# Designing a minibinder against phosphatidylethanolamine-binding protein

The target is phosphatidylethanolamine-binding protein. The site is a pocket built from strand residues and the surrounding loops, which are rich in glycine and proline.

Target sequence: MALRITSPDFSDGEVIPKKFTCDAQDVSPKLEWKGPPANTESFALIMDDPDAPGGTWVHWVLYDVPADGRELPEKLPSQEQLASGSRQGRNDFGKIGYGGPCPPPGKPHRYFFKLYALDTKLNLKPGVTKADLERTMKSHIVAQAELVGKYGR

Starting binder, 92 residues: NRLLREDYSYEKLSPEEKKAYDELMREFEKVYGSENYYEELLRILRRMAREYREKGKAEFALSVLEFVQRLSKDQYVAQAAVQVKRELEALL

Folding the sequences together gives this model.
């Protein structure tokens, strides 16, 4: 089984509903996955926008998602340590947790929700960025999947 | 260490920071939706950073840029602030 990530709120390649963007509540969407390798010990997730003019813009960093986890509920709190055991890092807005799509009027941007199955828990210090996470998890990735949403204003 | 403040809100800006921040917001509004929006944001922010640096107030400019990054919901504004912050830091 290949690792696969989905959302009940939008299909791969389709529009992200306003609820999850700066145009409304700006809360994280529900995400679900299946088919992780048997040697999975944790998951990480990075949401980013490669279409941003100054280079890829990071919207969300998660790590140490439990090995038996198969979903992230909607509206995760903006905290480094979650009750589930999951941890959140710093996005490029400088904040902990999710920052939704908010491109200016123009062509829609693509938002990549990248899920990584890891053979270890990372136990990283607070303030983890995408760069910190990628550097630490590189040798531990045993599977990855992505879900792409679009948003334009 | 002002750049390490845990709680960034408009109410936490000093009176002088509020004046600079409000002027930036007004200037951003004038260029919003333009064809070269990101480049216009950079021009506005670079001018503010240069003017304060030339007055010996680079740390003030860095503080304002941090608030712009952290308070903005506009992805391009936040991104431009980060870019100009890095440019200013490299000159110091």
């Amino acid at each position: 089984m290949a690792l696969r990530i989905t959302s009940p709120d939008f299909s791969d390649g389709e529009v992200i509903p306003k609820k999850f963007t700066c145009d409304a509540q700006d809360v994280s969407p529900k995400l679900e996955w299946k088919g992780p390798p048997a040697n999975t010990e944790s998951f990480a997730l990075i949401m980013d926008d490669p279409d941003a003019p100054g280079g890829t813009w990071v919207h969300w960093v998660l790590y140490d998602v439990p090995a038996d986890g198969r979903e992230l509920p909607e509206k995760l709190p903006s905290q480094e340590q979650l009750a589930s055991g999951s941890r959140q890092g710093r996005n490029d807005f400088g904040k902990i947790g999710y920052g939704g799509p908010c491109p200016p009027p123009g062509k829609p941007h693509r938002y990549f929700f990248k899920l990584y199955a890891l053979d270890t828990k990372l136990n990283l210090k607070p303030g983890v960025t995408k760069a910190d996470l990628e550097r630490t998890m590189k040798s531990h990735i045993v599977a990855q999947a992505e879900l792409v949403g679009k948003y334009g204003r | 260490n002002r750049l390490l403040r845990e709680d960034y809100s408009y109410e936490k800006l000093s009176p002088e920071e509020k004046k600079a921040y409000d002027e930036l917001m007004r200037e951003f509004e004038k260029v919003y939706g333009s064809e070269n929006y990101y480049e216009e944001l950079l021009r506005i922010l670079r001018r503010m950073a240069r003017e304060y640096r030339e007055k010996g107030k680079a740390e003030f400019a860095l503080s304002v840029l941090e608030f712009v990054q952290r308070l903005s919901k506009d992805q391009y504004v936040a991104q431009a602030a980060v870019q100009v912050k890095r440019e200013l830091e490299a000159l110091l």

All structures and outcomes here are computed predictions that no measurement has confirmed. Each step makes one or more swaps in the template, meaning the best design so far, and is judged against it.

## 1. Y38V

Would ordering Y38V give me a better binder than I have now?

Prediction: No, a far worse binder is expected. The binder's Tyr38, in helix 3, rests against target Pro53 and Gly54. With valine, no reliable binding pose emerges, perhaps because the short side chain cannot cover this loop as a flat ring does.

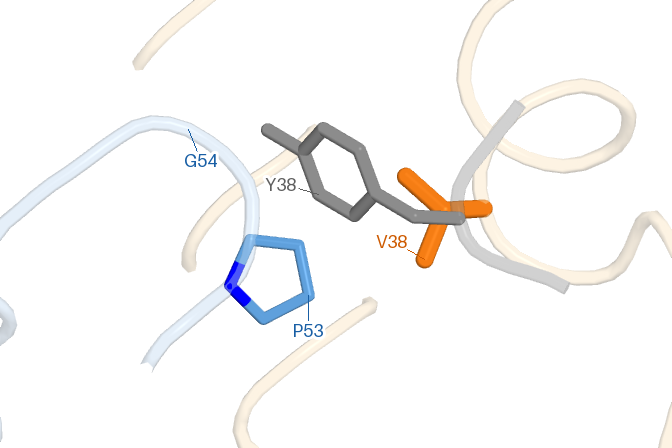
Y38V near target Pro53 and Gly54, with the old side chain gray, the new one orange and target residues blue. In every panel, a dashed line is a polar contact in that particular model; the text follows the consensus of the predictions, so the two can differ.

## 2. K73F

Up, down or flat: how does K73F affect binding?

Prediction: Sharply down. Lys73, in a binder loop, lies against target Cys22, and phenylalanine leaves the binder's placement uncertain. A rigid ring may fit poorly where a flexible, charged chain sits.

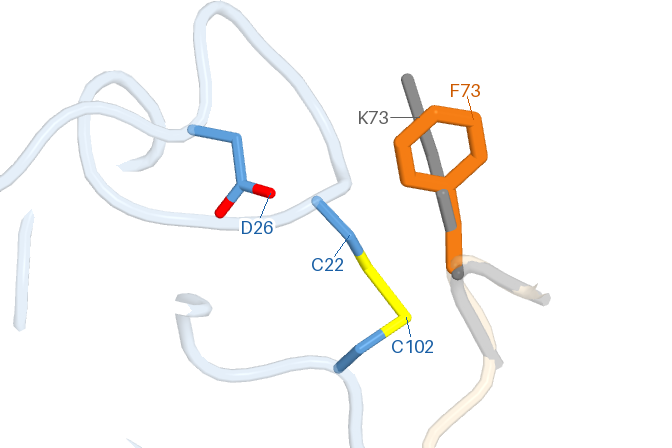
K73F with target Cys22, Asp26 and Cys102.

## 3. V82A

Could you tell me whether V82A loses or gains affinity relative to the template?

Prediction: It loses a great deal of predicted affinity. Val82, in binder helix 5, touches target Trp57, whereas the alanine variant has no dependable pose. A lone methyl group probably offers the indole ring too little nonpolar surface.

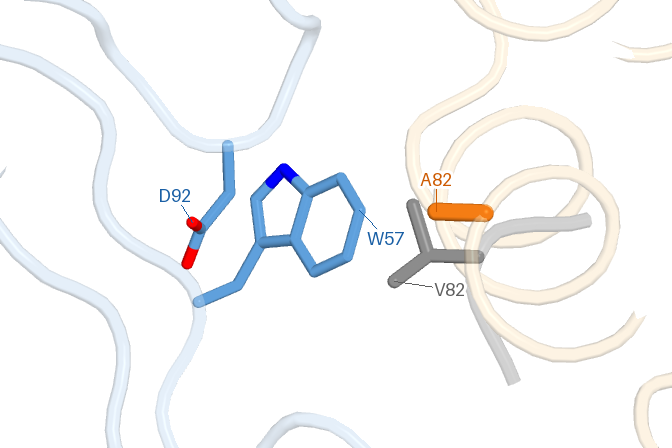
V82A with target Trp57 and Asp92.

## 4. Q69N

Would ordering Q69N give me a better binder?

Prediction: No, a much worse one. From binder helix 4, Gln69 hydrogen-bonds to the backbone of target Asp92 and leans on target Phe93. The variant cannot be placed with confidence. Asparagine keeps the amide but is one carbon shorter, which suggests that reach matters.

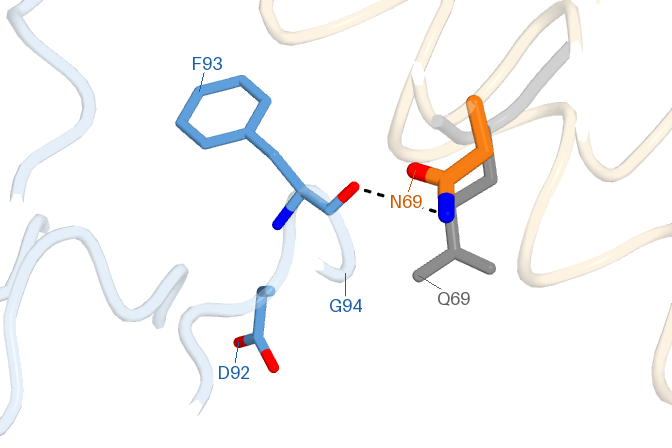
Q69N with target Asp92, Phe93 and Gly94.

## 5. Q79T

Does Q79T send binding up, down or leave it flat?

Prediction: Far down. Gln79, in binder helix 5, lies along target Gly54 and Trp57 and hydrogen-bonds to the backbone of target Gly55. Threonine gives no trustworthy pose. It is probably too short for that bond, and its branching suits a helix less well.

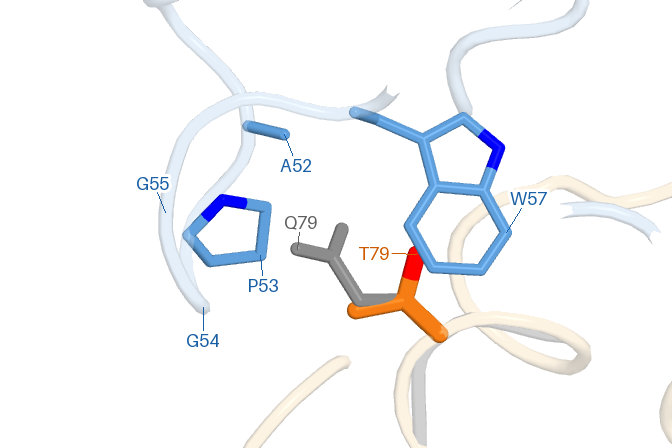
Q79T laid onto the template's pose, with target Gly54, Gly55 and Trp57.

## 6. L4V

Does L4V lose or gain affinity relative to the template?

Prediction: It gains predicted affinity, and L4V enters the template. Neither leucine nor valine holds a steady target contact from this loop near the binder's N-terminus, so the contacts do not explain the gain.

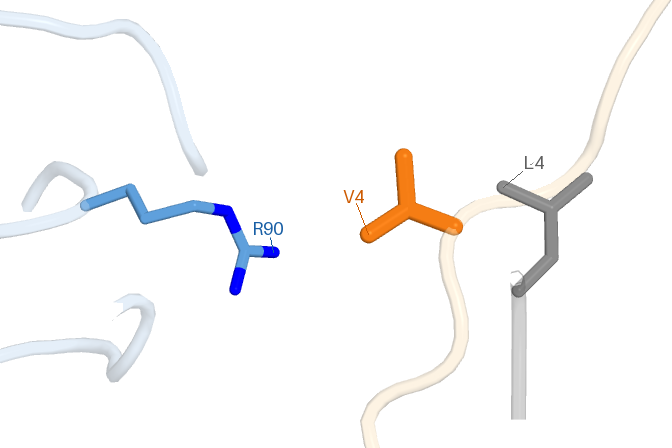
L4V with target Arg90.

## 7. E6D

Would E6D give me a better binder than I have now?

Prediction: No, a roughly equivalent binder, so Glu6 stays. This binder loop residue forms a salt bridge with target Arg90, which the shorter aspartate only grazes. That bridge seems to contribute little.

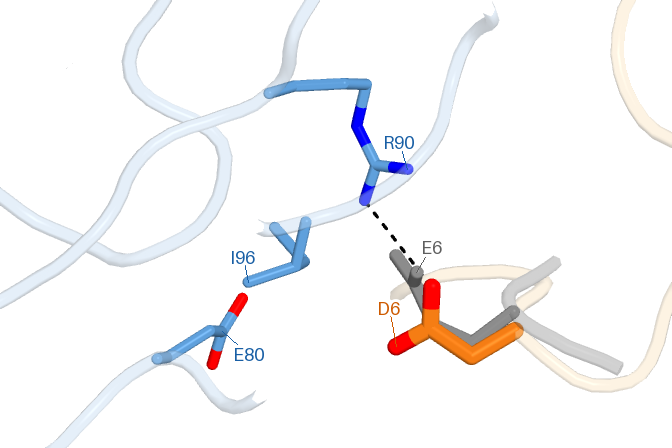
E6D with target Glu80, Arg90 and Ile96.

## 8. R70A

Up, down or flat: what does R70A do to binding?

Prediction: Steeply down. Arg70, in binder helix 4, touches target Gly94 and hydrogen-bonds to its backbone, while its own backbone bonds to target Lys95. Alanine removes a positive charge close to target Arg90, yet yields no settled pose. The lost side-chain contacts may outweigh any relief from repulsion.

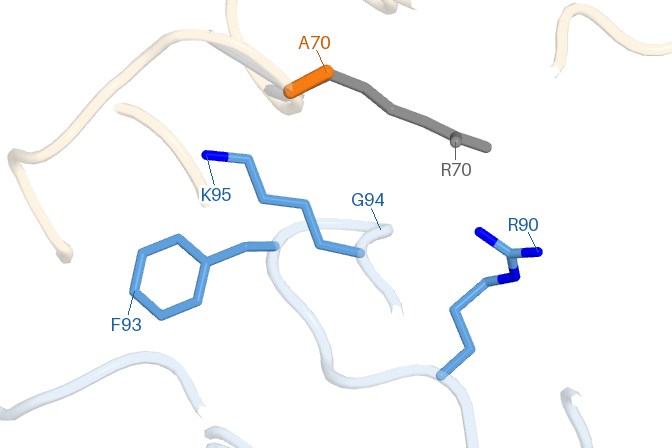
R70A laid onto the template's pose, with target Arg90, Phe93, Gly94 and Lys95.

## 9. Q75E

Could you tell me whether Q75E loses or gains affinity?

Prediction: It gains a great deal of predicted affinity, and Q75E joins the template. Gln75, in binder helix 5, reaches into the pocket and hydrogen-bonds to target Asp49, His59 and Tyr111. Glutamate keeps the Tyr111 bond, uses its side chain to bond to the backbone of target Cys102, and nestles against target Trp57, Phe93, Cys102 and Pro103. Elsewhere, binder Tyr32 gains contact with target Pro104, and binder Gln79 adds contact with target Pro53 and a bond to the backbone of target Gly54.

A carboxylate is a strong hydrogen-bond acceptor. The pocket's donors plausibly reward it enough to offset the nearby negative charge of target Asp49.

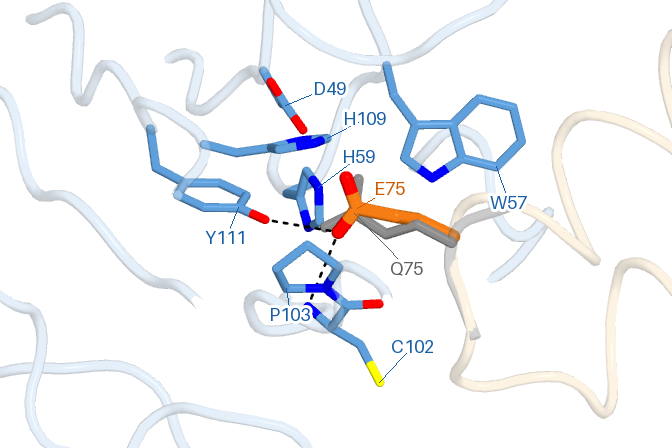
Q75E with target Asp49, Trp57, His59, Cys102 and Tyr111.

## 10. Y32Q

Would ordering Y32Q improve on the binder I have?

Prediction: No, it should be far worse. Tyr32, in a binder loop, covers target Pro104 and Pro105 and hydrogen-bonds to target Arg153. Glutamine keeps no lasting target contact. Aromatic rings stack well on prolines, and a flexible amide is probably a poor substitute.

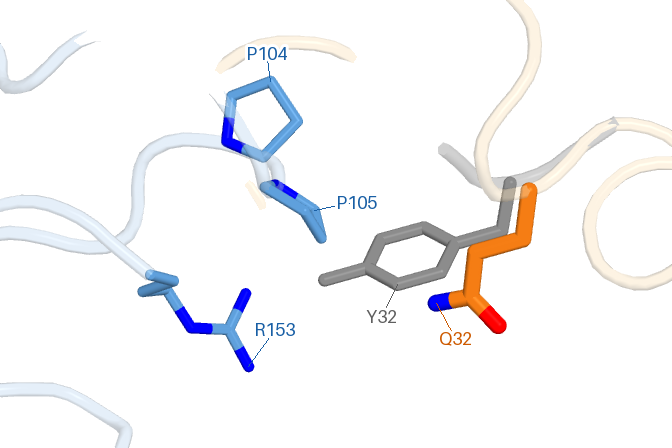
Y32Q with target Pro104, Pro105 and Arg153.

## 11. Q69M+Y76F

Up, down or flat: how does Q69M+Y76F affect binding?

Prediction: Down by a wide margin, with no reliable pose. Methionine cannot reproduce the hydrogen bond from binder Gln69 to the backbone of target Asp92. Tyr76, in binder helix 5, sits among target Pro53, Pro104 and His109 and hydrogen-bonds to the histidine; phenylalanine keeps the ring but lacks the hydroxyl. Either swap, or both, could be responsible.

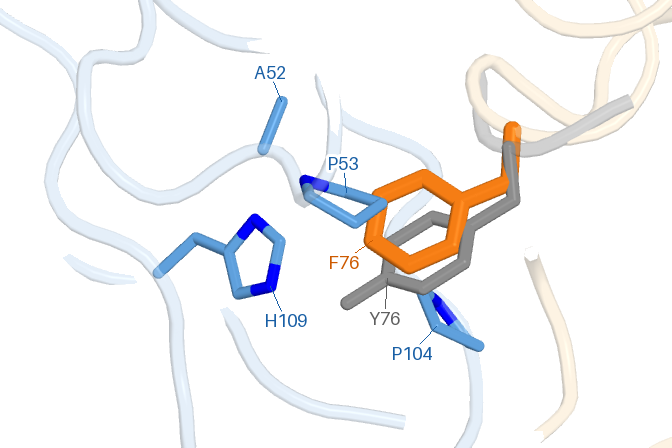
Y76F with target Ala52, Pro53, Pro104 and His109.

## 12. Y8A+S72F

Does Y8A+S72F lose or gain affinity relative to the template?

Prediction: It gains computed affinity, and both swaps are carried forward. Position 8, in binder helix 1, has no steady target contact before or after. Binder loop position 72 only brushes target Phe93, whether as serine or phenylalanine.

The contacts change elsewhere. Binder Val4 now meets target Cys22, and binder Glu6 and Lys73 form salt bridges with target Lys95 and Asp26, respectively. Binder Tyr32 stops packing against target Pro104, as does binder Arg70 against target Gly94. The benefit may be indirect, through a small adjustment of the binder, and neither swap can be credited alone.

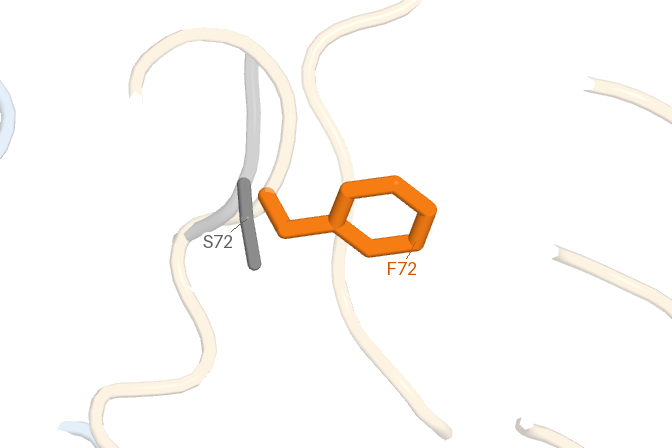
S72F, with no target residue close enough to be drawn.

## 13. Q69P+E75Q

Would ordering Q69P+E75Q give me a better binder?

Prediction: No, a far worse one, whose position on the target is unresolved. Proline removes the binder Gln69 side chain that meets target Asp92 and Phe93, and it may distort helix 4. E75Q takes the charge from the binder residue now bonded to target His59, Tyr111 and Cys102. This step cannot separate the two effects.

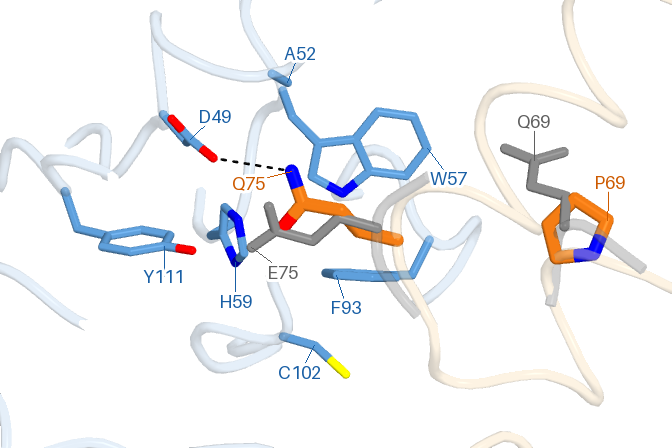
Q69P+E75Q with target Asp49, His59, Phe93, Cys102 and Tyr111.

## 14. N1S+E75Q

Is binding up, down or flat with N1S+E75Q?

Prediction: Down, so the template stands. The binder's terminal Asn1 touches target Arg153, a contact serine does not hold. Binder Gln75 stays in the pocket and bonds to target Asp49, Tyr111 and Cys102, but lacks glutamate's bond to target His59. Binder Gln79 also loses its bond to the backbone of target Gly54.

This fits the preference for glutamate in step 9, although N1S may contribute. Because a pose survives E75Q here, proline looks the likelier cause of its loss in step 13.

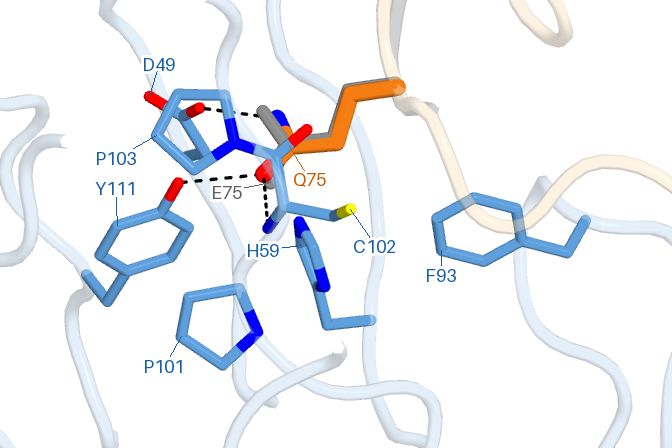
E75Q with target Asp49, His59, Phe93, Cys102 and Tyr111.

## 15. Y38P+D74P

Could you tell me whether Y38P+D74P loses or gains affinity?

Prediction: It loses predicted affinity heavily, and no convincing pose remains. Y38P removes the binder ring that covers target Pro53 and Gly54 and puts proline in helix 3. D74P constrains the binder loop where Asp74 skims target Phe93, Cys102 and Pro104. Step 1 suggests that losing Tyr38 could be enough, but each swap's share is unknown.

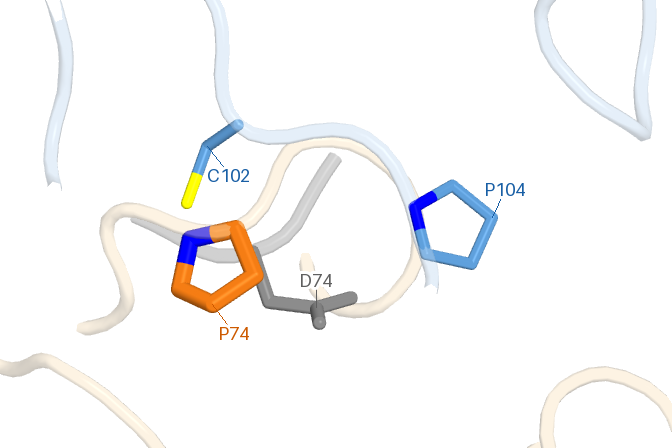
D74P with target Cys102 and Pro104.

## 16. N1Q

Would N1Q give me a better binder than I have now?

Prediction: No, an about equivalent one, and Asn1 stays. The longer glutamine keeps the contact with target Arg153 and adds a hydrogen bond to it. At a chain end that is probably mobile and exposed to water, such a bond may be worth little.

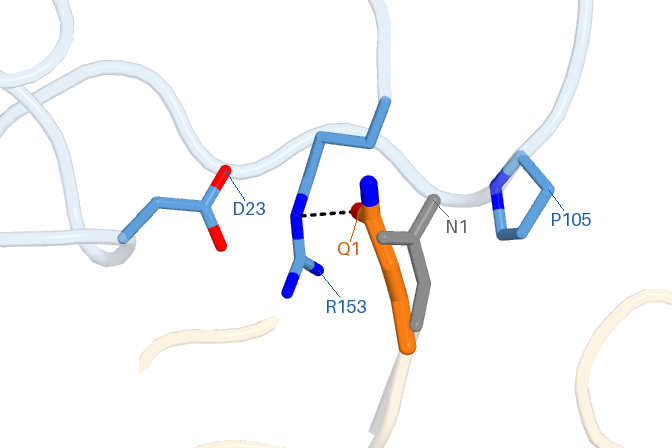
N1Q with target Asp23, Pro105 and Arg153.

## 17. D74G

Up, down or flat: how does D74G affect binding?

Prediction: Far down. Binder Asp74 makes only glancing contact with target Phe93, Cys102 and Pro104, yet glycine leaves no dependable pose. Those contacts hardly explain so large a loss. Aspartate often caps the start of a helix, so it may steady helix 5 and the neighbouring Glu75, whereas glycine would loosen the loop.

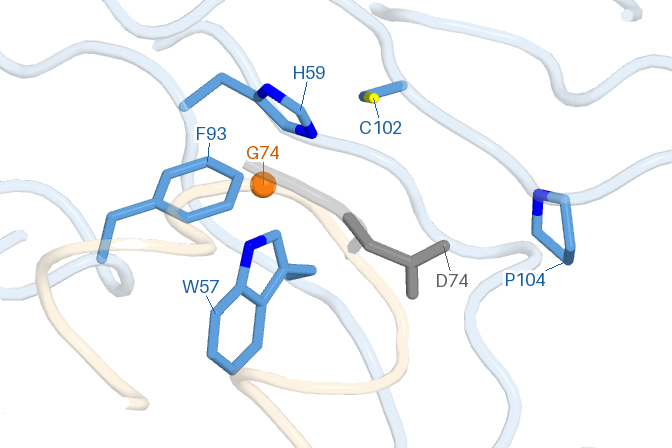
D74G laid onto the template's pose, with target Phe93, Cys102 and Pro104.

## Which design comes out best?

The best design carries L4V+Y8A+S72F+Q75E. It is predicted to bind far better than the starting design, and its interface is modelled with confidence.

Final sequence: NRLVREDASYEKLSPEEKKAYDELMREFEKVYGSENYYEELLRILRRMAREYREKGKAEFALSVLEFVQRLFKDEYVAQAAVQVKRELEALL

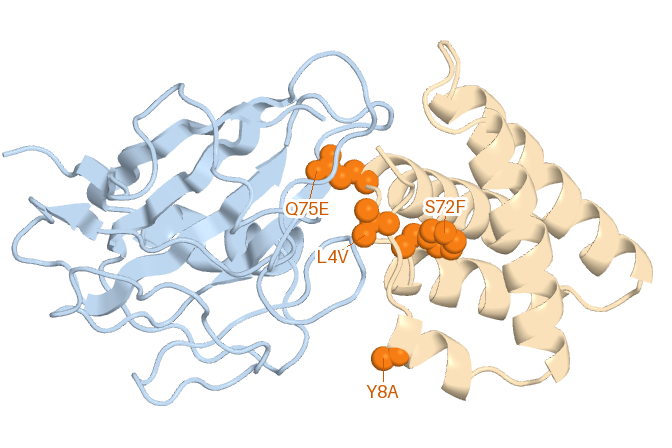
The whole final complex, with the target pale blue, the binder pale orange and the side chains that differ from the start as orange spheres.

## What does this target want from a binder?

The predictions favor glutamate at binder position 75, accepting hydrogen bonds from target His59, Tyr111 and the Cys102 backbone. Around it, they favor binder tyrosines at 32 and 38 against the target's proline-bearing loops, and glutamines at 69 and 79 long enough to reach its backbone. Binder Val82 supplies nonpolar contact with target Trp57, and the long, basic binder residues Arg70 and Lys73 are preferred to the replacements tried. Binder Tyr76 also looks worth keeping, though it is changed only as part of a pair.

Gains can also come from positions with little direct contact, as with L4V and Y8A+S72F, while a peripheral polar bond gained or lost at binder position 1 or 6 changes little. The predictions argue against shortening the side chains around the pocket, neutralizing Glu75, or placing phenylalanine at 73 or glycine at 74. On the weaker evidence of paired swaps, they also disfavor proline in the helices that meet the target.